# Fitting a minibinder to the charged surface of a DUF3885 protein

The binding site on this DUF3885 domain-containing protein, from Eubacteriales, poses a problem of mixed chemistry. Acidic and basic side chains lie close together, many on loops, among aromatic rings and small hydrophobic patches. A binder has to displace water from this surface, and a charge that attracts one residue may repel its neighbour.

Target sequence: MSSLEKFISEEFKLLKLYSREADNILTIELCDYLYTSDAQYIDKCYEKAMKIFECINYKEDELFIVANIYKEKDYNYKEKINIERYLKNKKVLKSLNCISTDGKDVDSSVVDENEYISHYYLSCKTKDLNYKKLILDLCKHDLGFKVKRMHDYFIINKNKKICFRMMDDRFVDLIFNDLEFDKEKWINIK

Starting minibinder, 66 residues: MTVIEKLREYAEKAKTANQAKRDVLHIKLNFAYRKYIDEKQDAGENTEEVEEVIRVHREVRFIIYR

Modelled complex:
Amino acid sequence: MSSLEKFISEEFKLLKLYSREADNILTIELCDYLYTSDAQYIDKCYEKAMKIFECINYKEDELFIVANIYKEKDYNYKEKINIERYLKNKKVLKSLNCISTDGKDVDSSVVDENEYISHYYLSCKTKDLNYKKLILDLCKHDLGFKVKRMHDYFIINKNKKICFRMMDDRFVDLIFNDLEFDKEKWINIK
Amino acid sequence: MTVIEKLREYAEKAKTANQAKRDVLHIKLNFAYRKYIDEKQDAGENTEEVEEVIRVHREVRFIIYR
Repeated sequence: MSSLEKFISEEFKLLKLYSREADNILTIELCDYLYTSDAQYIDKCYEKAMKIFECINYKEDELFIVANIYKEKDYNYKEKINIERYLKNKKVLKSLNCISTDGKDVDSSVVDENEYISHYYLSCKTKDLNYKKLILDLCKHDLGFKVKRMHDYFIINKNKKICFRMMDDRFVDLIFNDLEFDKEKWINIK
Repeated sequence: MTVIEKLREYAEKAKTANQAKRDVLHIKLNFAYRKYIDEKQDAGENTEEVEEVIRVHREVRFIIYR
């Protein structure tokens, strides 16, 4: 059993690395205004995602960083992951590992049974992560900017048992290990 | 079927789908897009087709989510 699977089963049981719909998940839209330029829109998305991230993850907090790559069975990928791009401390790459979730073991609302998810993960402290660059690239990559290779990212705070999930500019999912989390705290972030 | 045709098909299906099906279509659309873009970036190809795929993806992804 991987260290990530052991942590989830023992300390963060409500966490699923593929679900978007559950009572312990709060989806926060990053931008709710009309804008005339991509630059202005990206700035707003970035600022809000940054505020949310920094409310959760303090400098010395311990994290799992998970990059999800969605794959089809029967296709041979030349696999490249980009997680190193977002590390200030390259030594943490020693803990890089990979687990997989088969599509048949996941709610059909998420992945097809002919698909699977590779979860590349490592442990680091928040200070080891260039989260500013990560969040900015997540805001940009679906808008035609040349951000090479991006993944669906789960940033798991081991100390607080809150996960910051972001895959693009539209929203952040906050995943809690508690069904009675304080929604008002998070919906008032501007 | 081209990647553009897949993107438009998923977006068209999403117009009449319930929320659970829209979530699946959203993930499938992003997967098809990322597979295509990652492959072209690995090959160093930046053609008019690649730019068109980016434009179409940007157009249709808001149909599925919104």

All structures and binding outcomes here were computed, not measured. In each round, a script mutated the best design so far, called the reference, and the variant was ranked against it. Mutations always refer to the binder.

## Helix 2 and the binder's tail

Round 1 paired R34L with D42W, and the predicted outcome was a loss of binding. On the binder's second helix, R34 had grazed the target around H141 and D142, while D42 formed a salt bridge with target R149. Both charges gave way to hydrophobic side chains, plausibly a poor match for this polar region. The variant could not be placed reliably, so its contacts were unknown, and the starting design remained the reference.

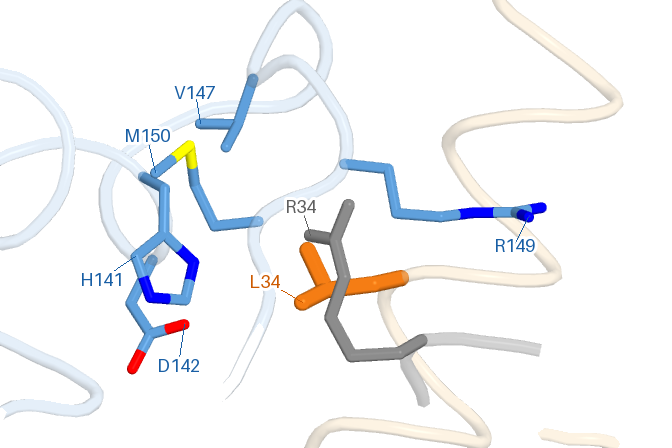
The R34L site beside target H141, D142 and R149, with gray for the old side chain, orange for the new and blue for the target. Each close-up shows one of several predicted models, with close polar atoms joined by dashes; some don't hold up in repeat predictions, and the text doesn't count them.

With I27L and Y65H in round 2, predicted binding improved. On helix 2, leucine kept isoleucine's contact with target Y70 but not with V110. In the tail, tyrosine had rested against target R170 and F171; histidine stayed beside F171 and hydrogen-bonded to target E29. That polar contact may have helped, though neither mutation was tested alone. Both were carried forward.

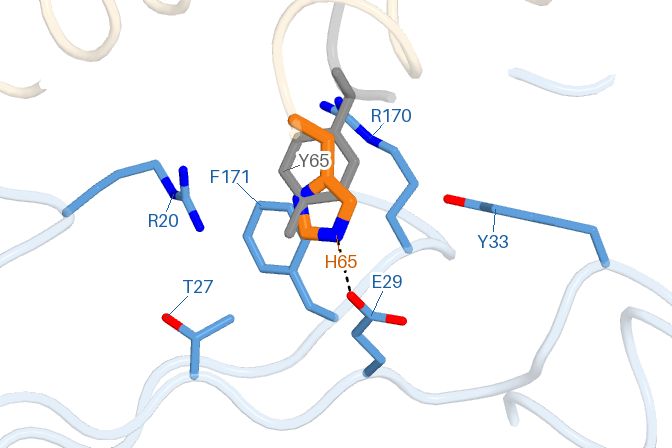
Y65H with target residues including E29, R170 and F171.

With round 3's D23Y, K28H and H65R, the binder was expected to hold the target less tightly. Y23 removed a like-charge encounter with target E21 and hydrogen-bonded to D152, while R65 left target E29 for D142, D168 and D169. However, H28 traded lysine's salt bridges with target D112 and E115 for a hydrogen bond to E115 and contact with Y70. The binder also shifted, and its attractive new contacts apparently failed to repay what was lost.

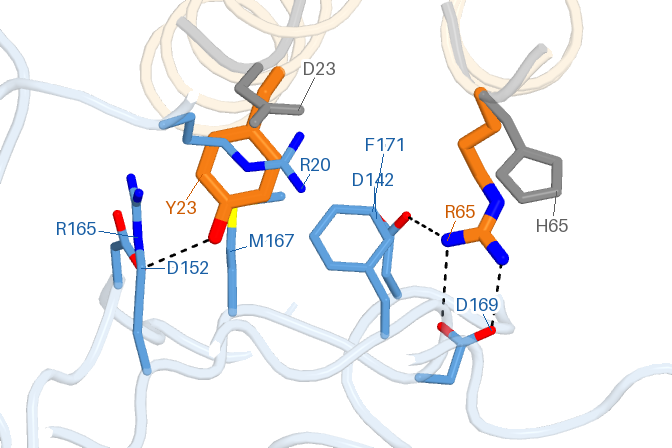
H65R and D23Y near target D142, D152, R165 and D169, with the old binder overlaid on the new pose.

When round 4 introduced Q19Y alone, the prediction was looser binding. Like glutamine, this helix 2 tyrosine lay against target E21, and a backbone hydrogen bond appeared. But the binder moved, and its D42 lost the salt bridge to target R149. The cost may have come from that repositioning, since the local contacts did not explain it.

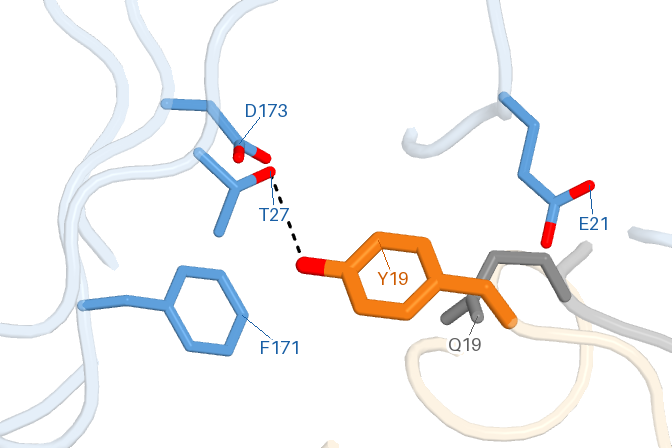
Q19Y near target E21, T27, F171 and D173, with the old binder overlaid on the new pose.

## Across helices 2 and 3

Predicted affinity after Q41M and H57Y, in round 5, was reduced. On helix 2, Q41 had only skimmed the target, whereas methionine settled against its F145 and K146. On helix 3, tyrosine kept histidine's contact with target D142 and added a hydrogen bond. The pose changed, though, and binder D38 and D42 lost contacts with target R149, perhaps outweighing these additions.

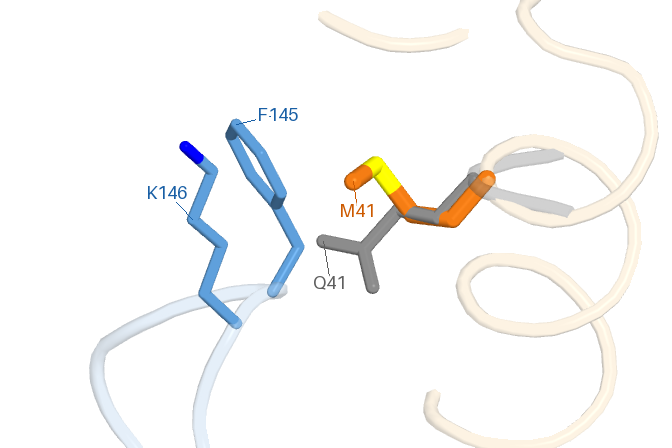
Q41M beside target F145 and K146, with the old binder overlaid on the new pose.

Round 6 combined A20E, K35R and E51R, and the computed outcome was a large gain. A20 had scarcely reached target D107, while the longer glutamate hydrogen-bonded to target Y18. Position 35 exchanged a salt bridge with target E72 for packing and a hydrogen bond with Y75. Position 51 had no lasting target contact in either form.

Elsewhere, binder R34 gained a hydrogen bond to the backbone of target H141, and binder D23 no longer crowded the like-charged target E21. Better seating of helix 2 is a plausible reading, but no single mutation can take the credit. All three entered the reference.

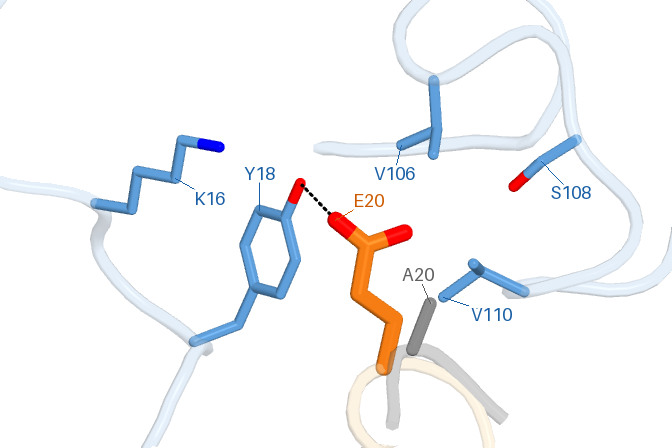
A20E near target Y18, V106 and V110, with the old binder overlaid on the new pose.

With Q19H, F31M and R61H in round 7, modelled binding weakened sharply. H19 drew away from target E21, and M31 kept target Y70 while exchanging Y77 for K71 and E72. On helix 3, R61 had formed salt bridges with target D142, D168 and D169. Histidine, shorter and mostly neutral, offered a hydrogen bond to D169 but no salt bridges. That was a likely cost, although the other mutations and a shifted pose could have contributed.

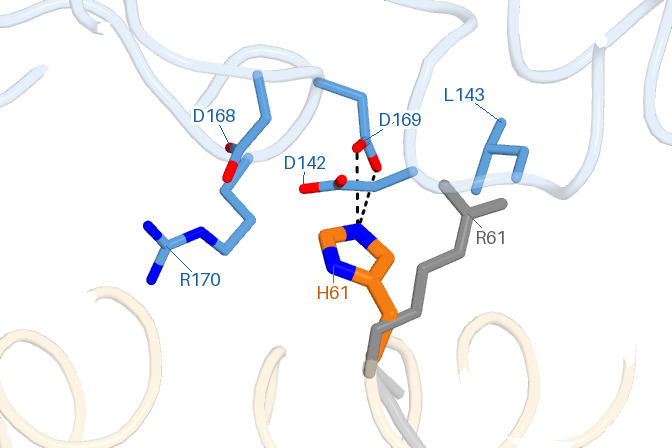
R61H among target D142, D168, D169 and R170, with the old binder overlaid on the new pose.

## The middle of helix 2

Given D23E, H26Y and R34N in round 8, the binder was predicted to bind far less avidly. E23 reached target R165 but also approached the like-charged D152, and Y26 lacked histidine's hydrogen bond to target R170. In the reference, R34 had paired with target D142 and hydrogen-bonded to the backbones of H141 and V147. Asparagine merely leaned on target R149, probably lacking the reach and charge to replace arginine.

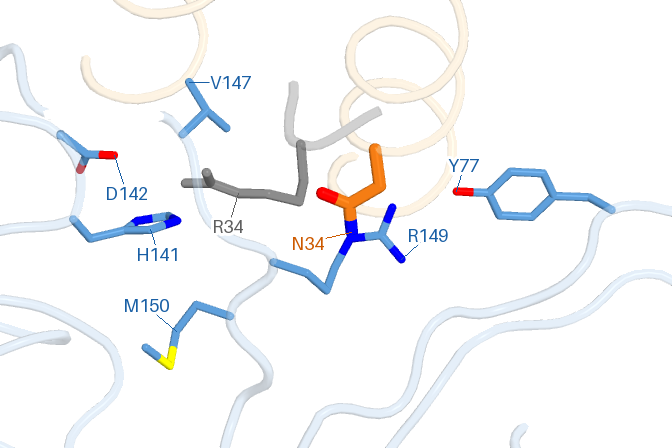
R34N with target H141, D142, V147 and R149.

Round 9 introduced K21Y and R34A, and much looser binding was predicted. K21 had rested against target V110, and alanine at 34 removed the group that engaged target H141, D142 and V147. No dependable pose emerged to show what the tyrosine did, so the loss could not be divided between them.

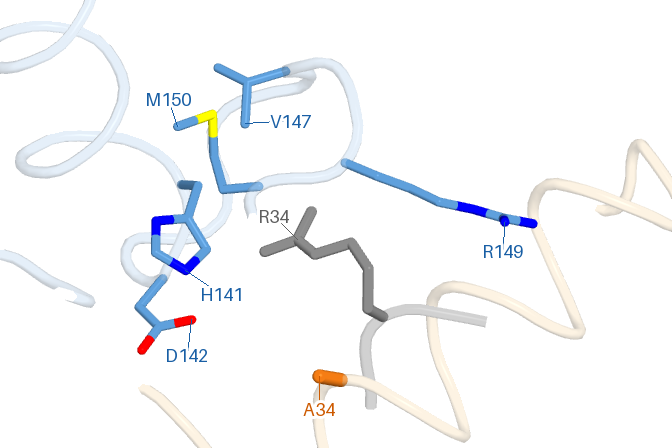
The R34A site with target H141, D142, V147 and M150.

Computed affinity after round 10's L27V and R34E was greatly reduced, again without a reliable pose. Valine shortened a side chain that had touched target Y70 and I117, while glutamate put a negative charge where arginine had paired with target D142. Every replacement of R34 had accompanied a loss, suggesting that arginine mattered, though each came with other mutations.

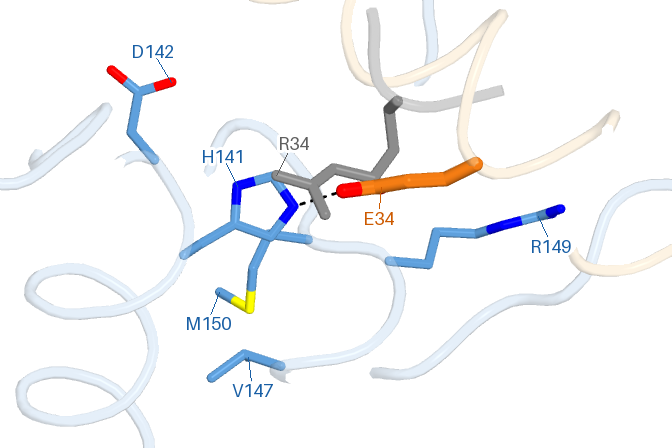
The R34E site with target H141, D142 and R149.

For D23N, L27K and R66N in round 11, the predicted result was a large loss. Position 23 moved from target S19 and R20 to E21 and S109, and the tail's N66 gave up arginine's salt bridge with target E29. As the binder shifted, K27 left leucine's partners, target Y70 and I117, to pair with E115. A new salt bridge may have been poor compensation for that hydrophobic contact.

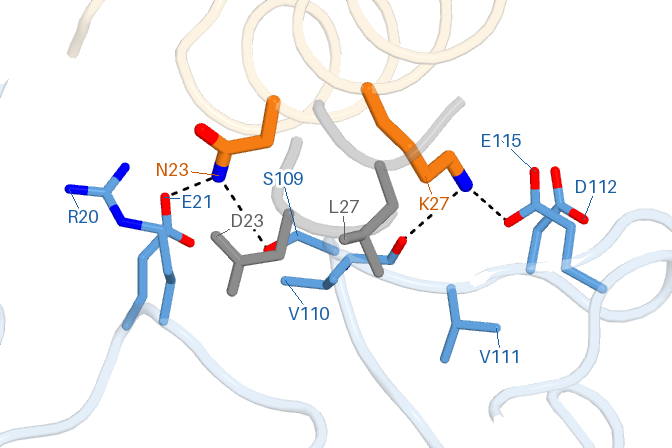
L27K and D23N near target E21, S109, V110 and E115.

## The target's loops and strands

With Q19E, Q41M and H57Y in round 12, predicted binding weakened greatly. E19 brought a negative charge beside target E21, where glutamine had been neutral. M41 still touched target K146 but could not reproduce the hydrogen bonds that Q41 now made to the backbones of G144 and F145. Y57 again added a hydrogen bond to target D142. Repulsion and lost backbone bonds probably hurt, although Q41M with H57Y had also lost in round 5, before Q41 made those bonds.

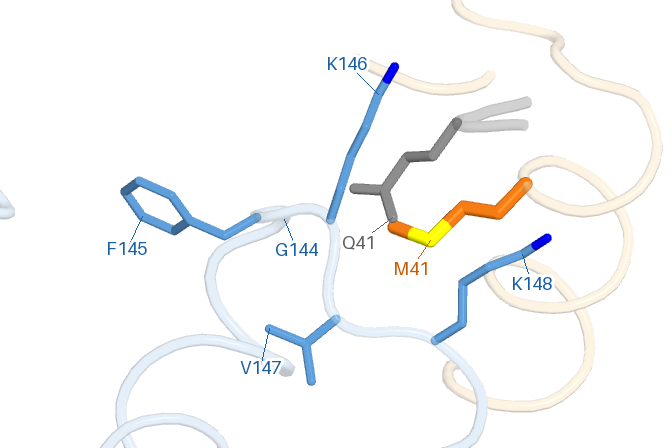
Q41M beside the target stretch from G144 to K148.

With L27Y alone in round 13, the binder was expected to bind more avidly. Tyrosine preserved leucine's contacts with Y70 and I117 on the target's strands and extended to Y18, N68 and D152. It also hydrogen-bonded to target N68, D152 and R165. The pocket seems to suit a side chain with a hydrophobic body and a polar tip. Next door, binder H26 switched its hydrogen bond from target R170 to D152. L27Y joined the reference.

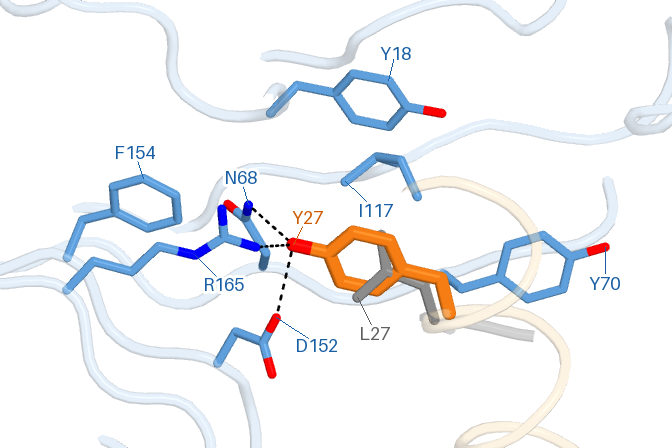
L27Y among target Y18, N68, Y70, I117, D152 and R165.

When round 14 introduced Q19E and Q41L, the prediction was much looser binding. Q19 had lain against target R20 and E21, but glutamate found no steady partner. Leucine lost Q41's hydrogen bond to the backbone of target F145 and only brushed V147 and K148. Loosening these distant points on helix 2 may explain why the pose shifted and binder R34 lost its bond to the backbone of target H141.

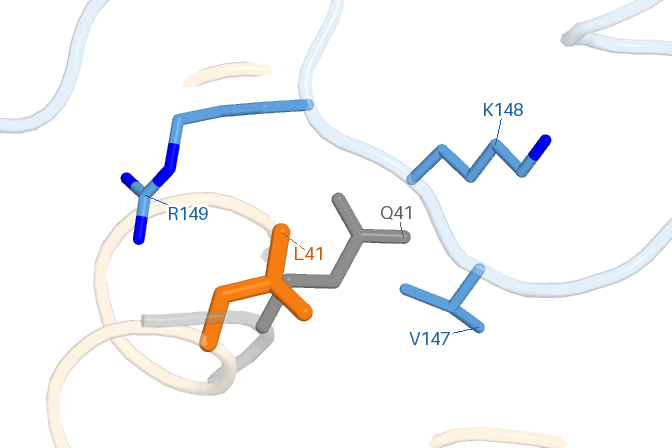
Q41L near target V147, K148 and R149, with the old binder overlaid on the new pose.

Modelled affinity after R61M, in round 15, fell steeply. Methionine is long and flexible but uncharged, and the salt bridges to target D142, D168 and D169 gave way to glancing contacts. Binder R34 also lost its salt bridge to D142. This lone mutation suggested that pairing with the acidic cluster was worth far more than relieving repulsion from nearby target R170.

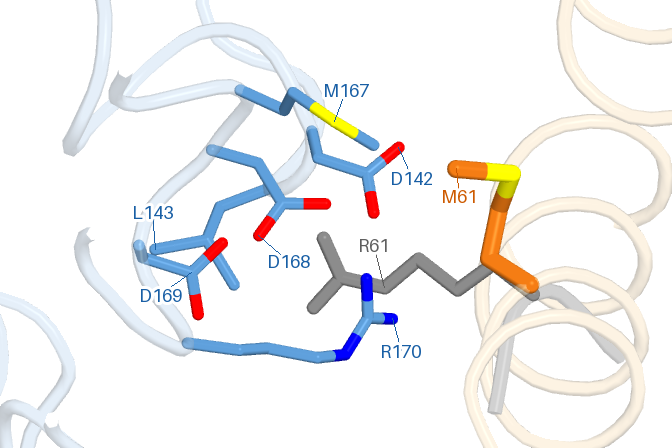
R61M with target D142, M167, D168, D169 and R170.

## What this target wants from a binder

The best design came from round 13. It differed from the start by A20E, I27Y, K35R, E51R and Y65H, and ranked far above it, with a confidently predicted interface.

Final sequence: MTVIEKLREYAEKAKTANQEKRDVLHYKLNFAYRRYIDEKQDAGENTEEVREVIRVHREVRFIIHR

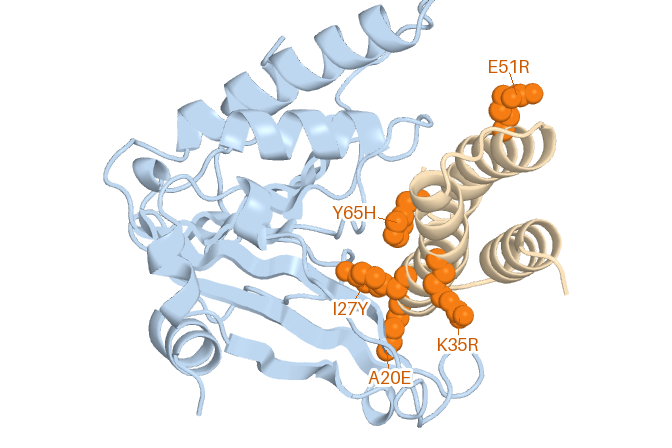
The whole final complex, with the target pale blue, the binder pale orange and side chains that differ from the start as orange spheres.

The predictions most clearly favor tyrosine at binder position 27, combining packing against target Y70 and I117 with hydrogen bonds, and arginine at 61, facing target D142, D168 and D169. Single mutations support both. At 19, they favor glutamine over tyrosine and, less certainly, over histidine or glutamate.

Combined mutations point to arginine at 34, reaching target D142 and nearby backbone, and glutamine at 41, bonding to the backbone of target F145. Binder E20, R35, R51 and H65 arrived in favorable combinations, but their individual value remains unknown.

The predictions argue against removing the positive charges at 34 and 61, placing an acid beside target E21, or making position 41 hydrophobic. They also favor preserving how the whole binder sits, since added local contacts repeatedly came with weaker predicted binding when the pose moved.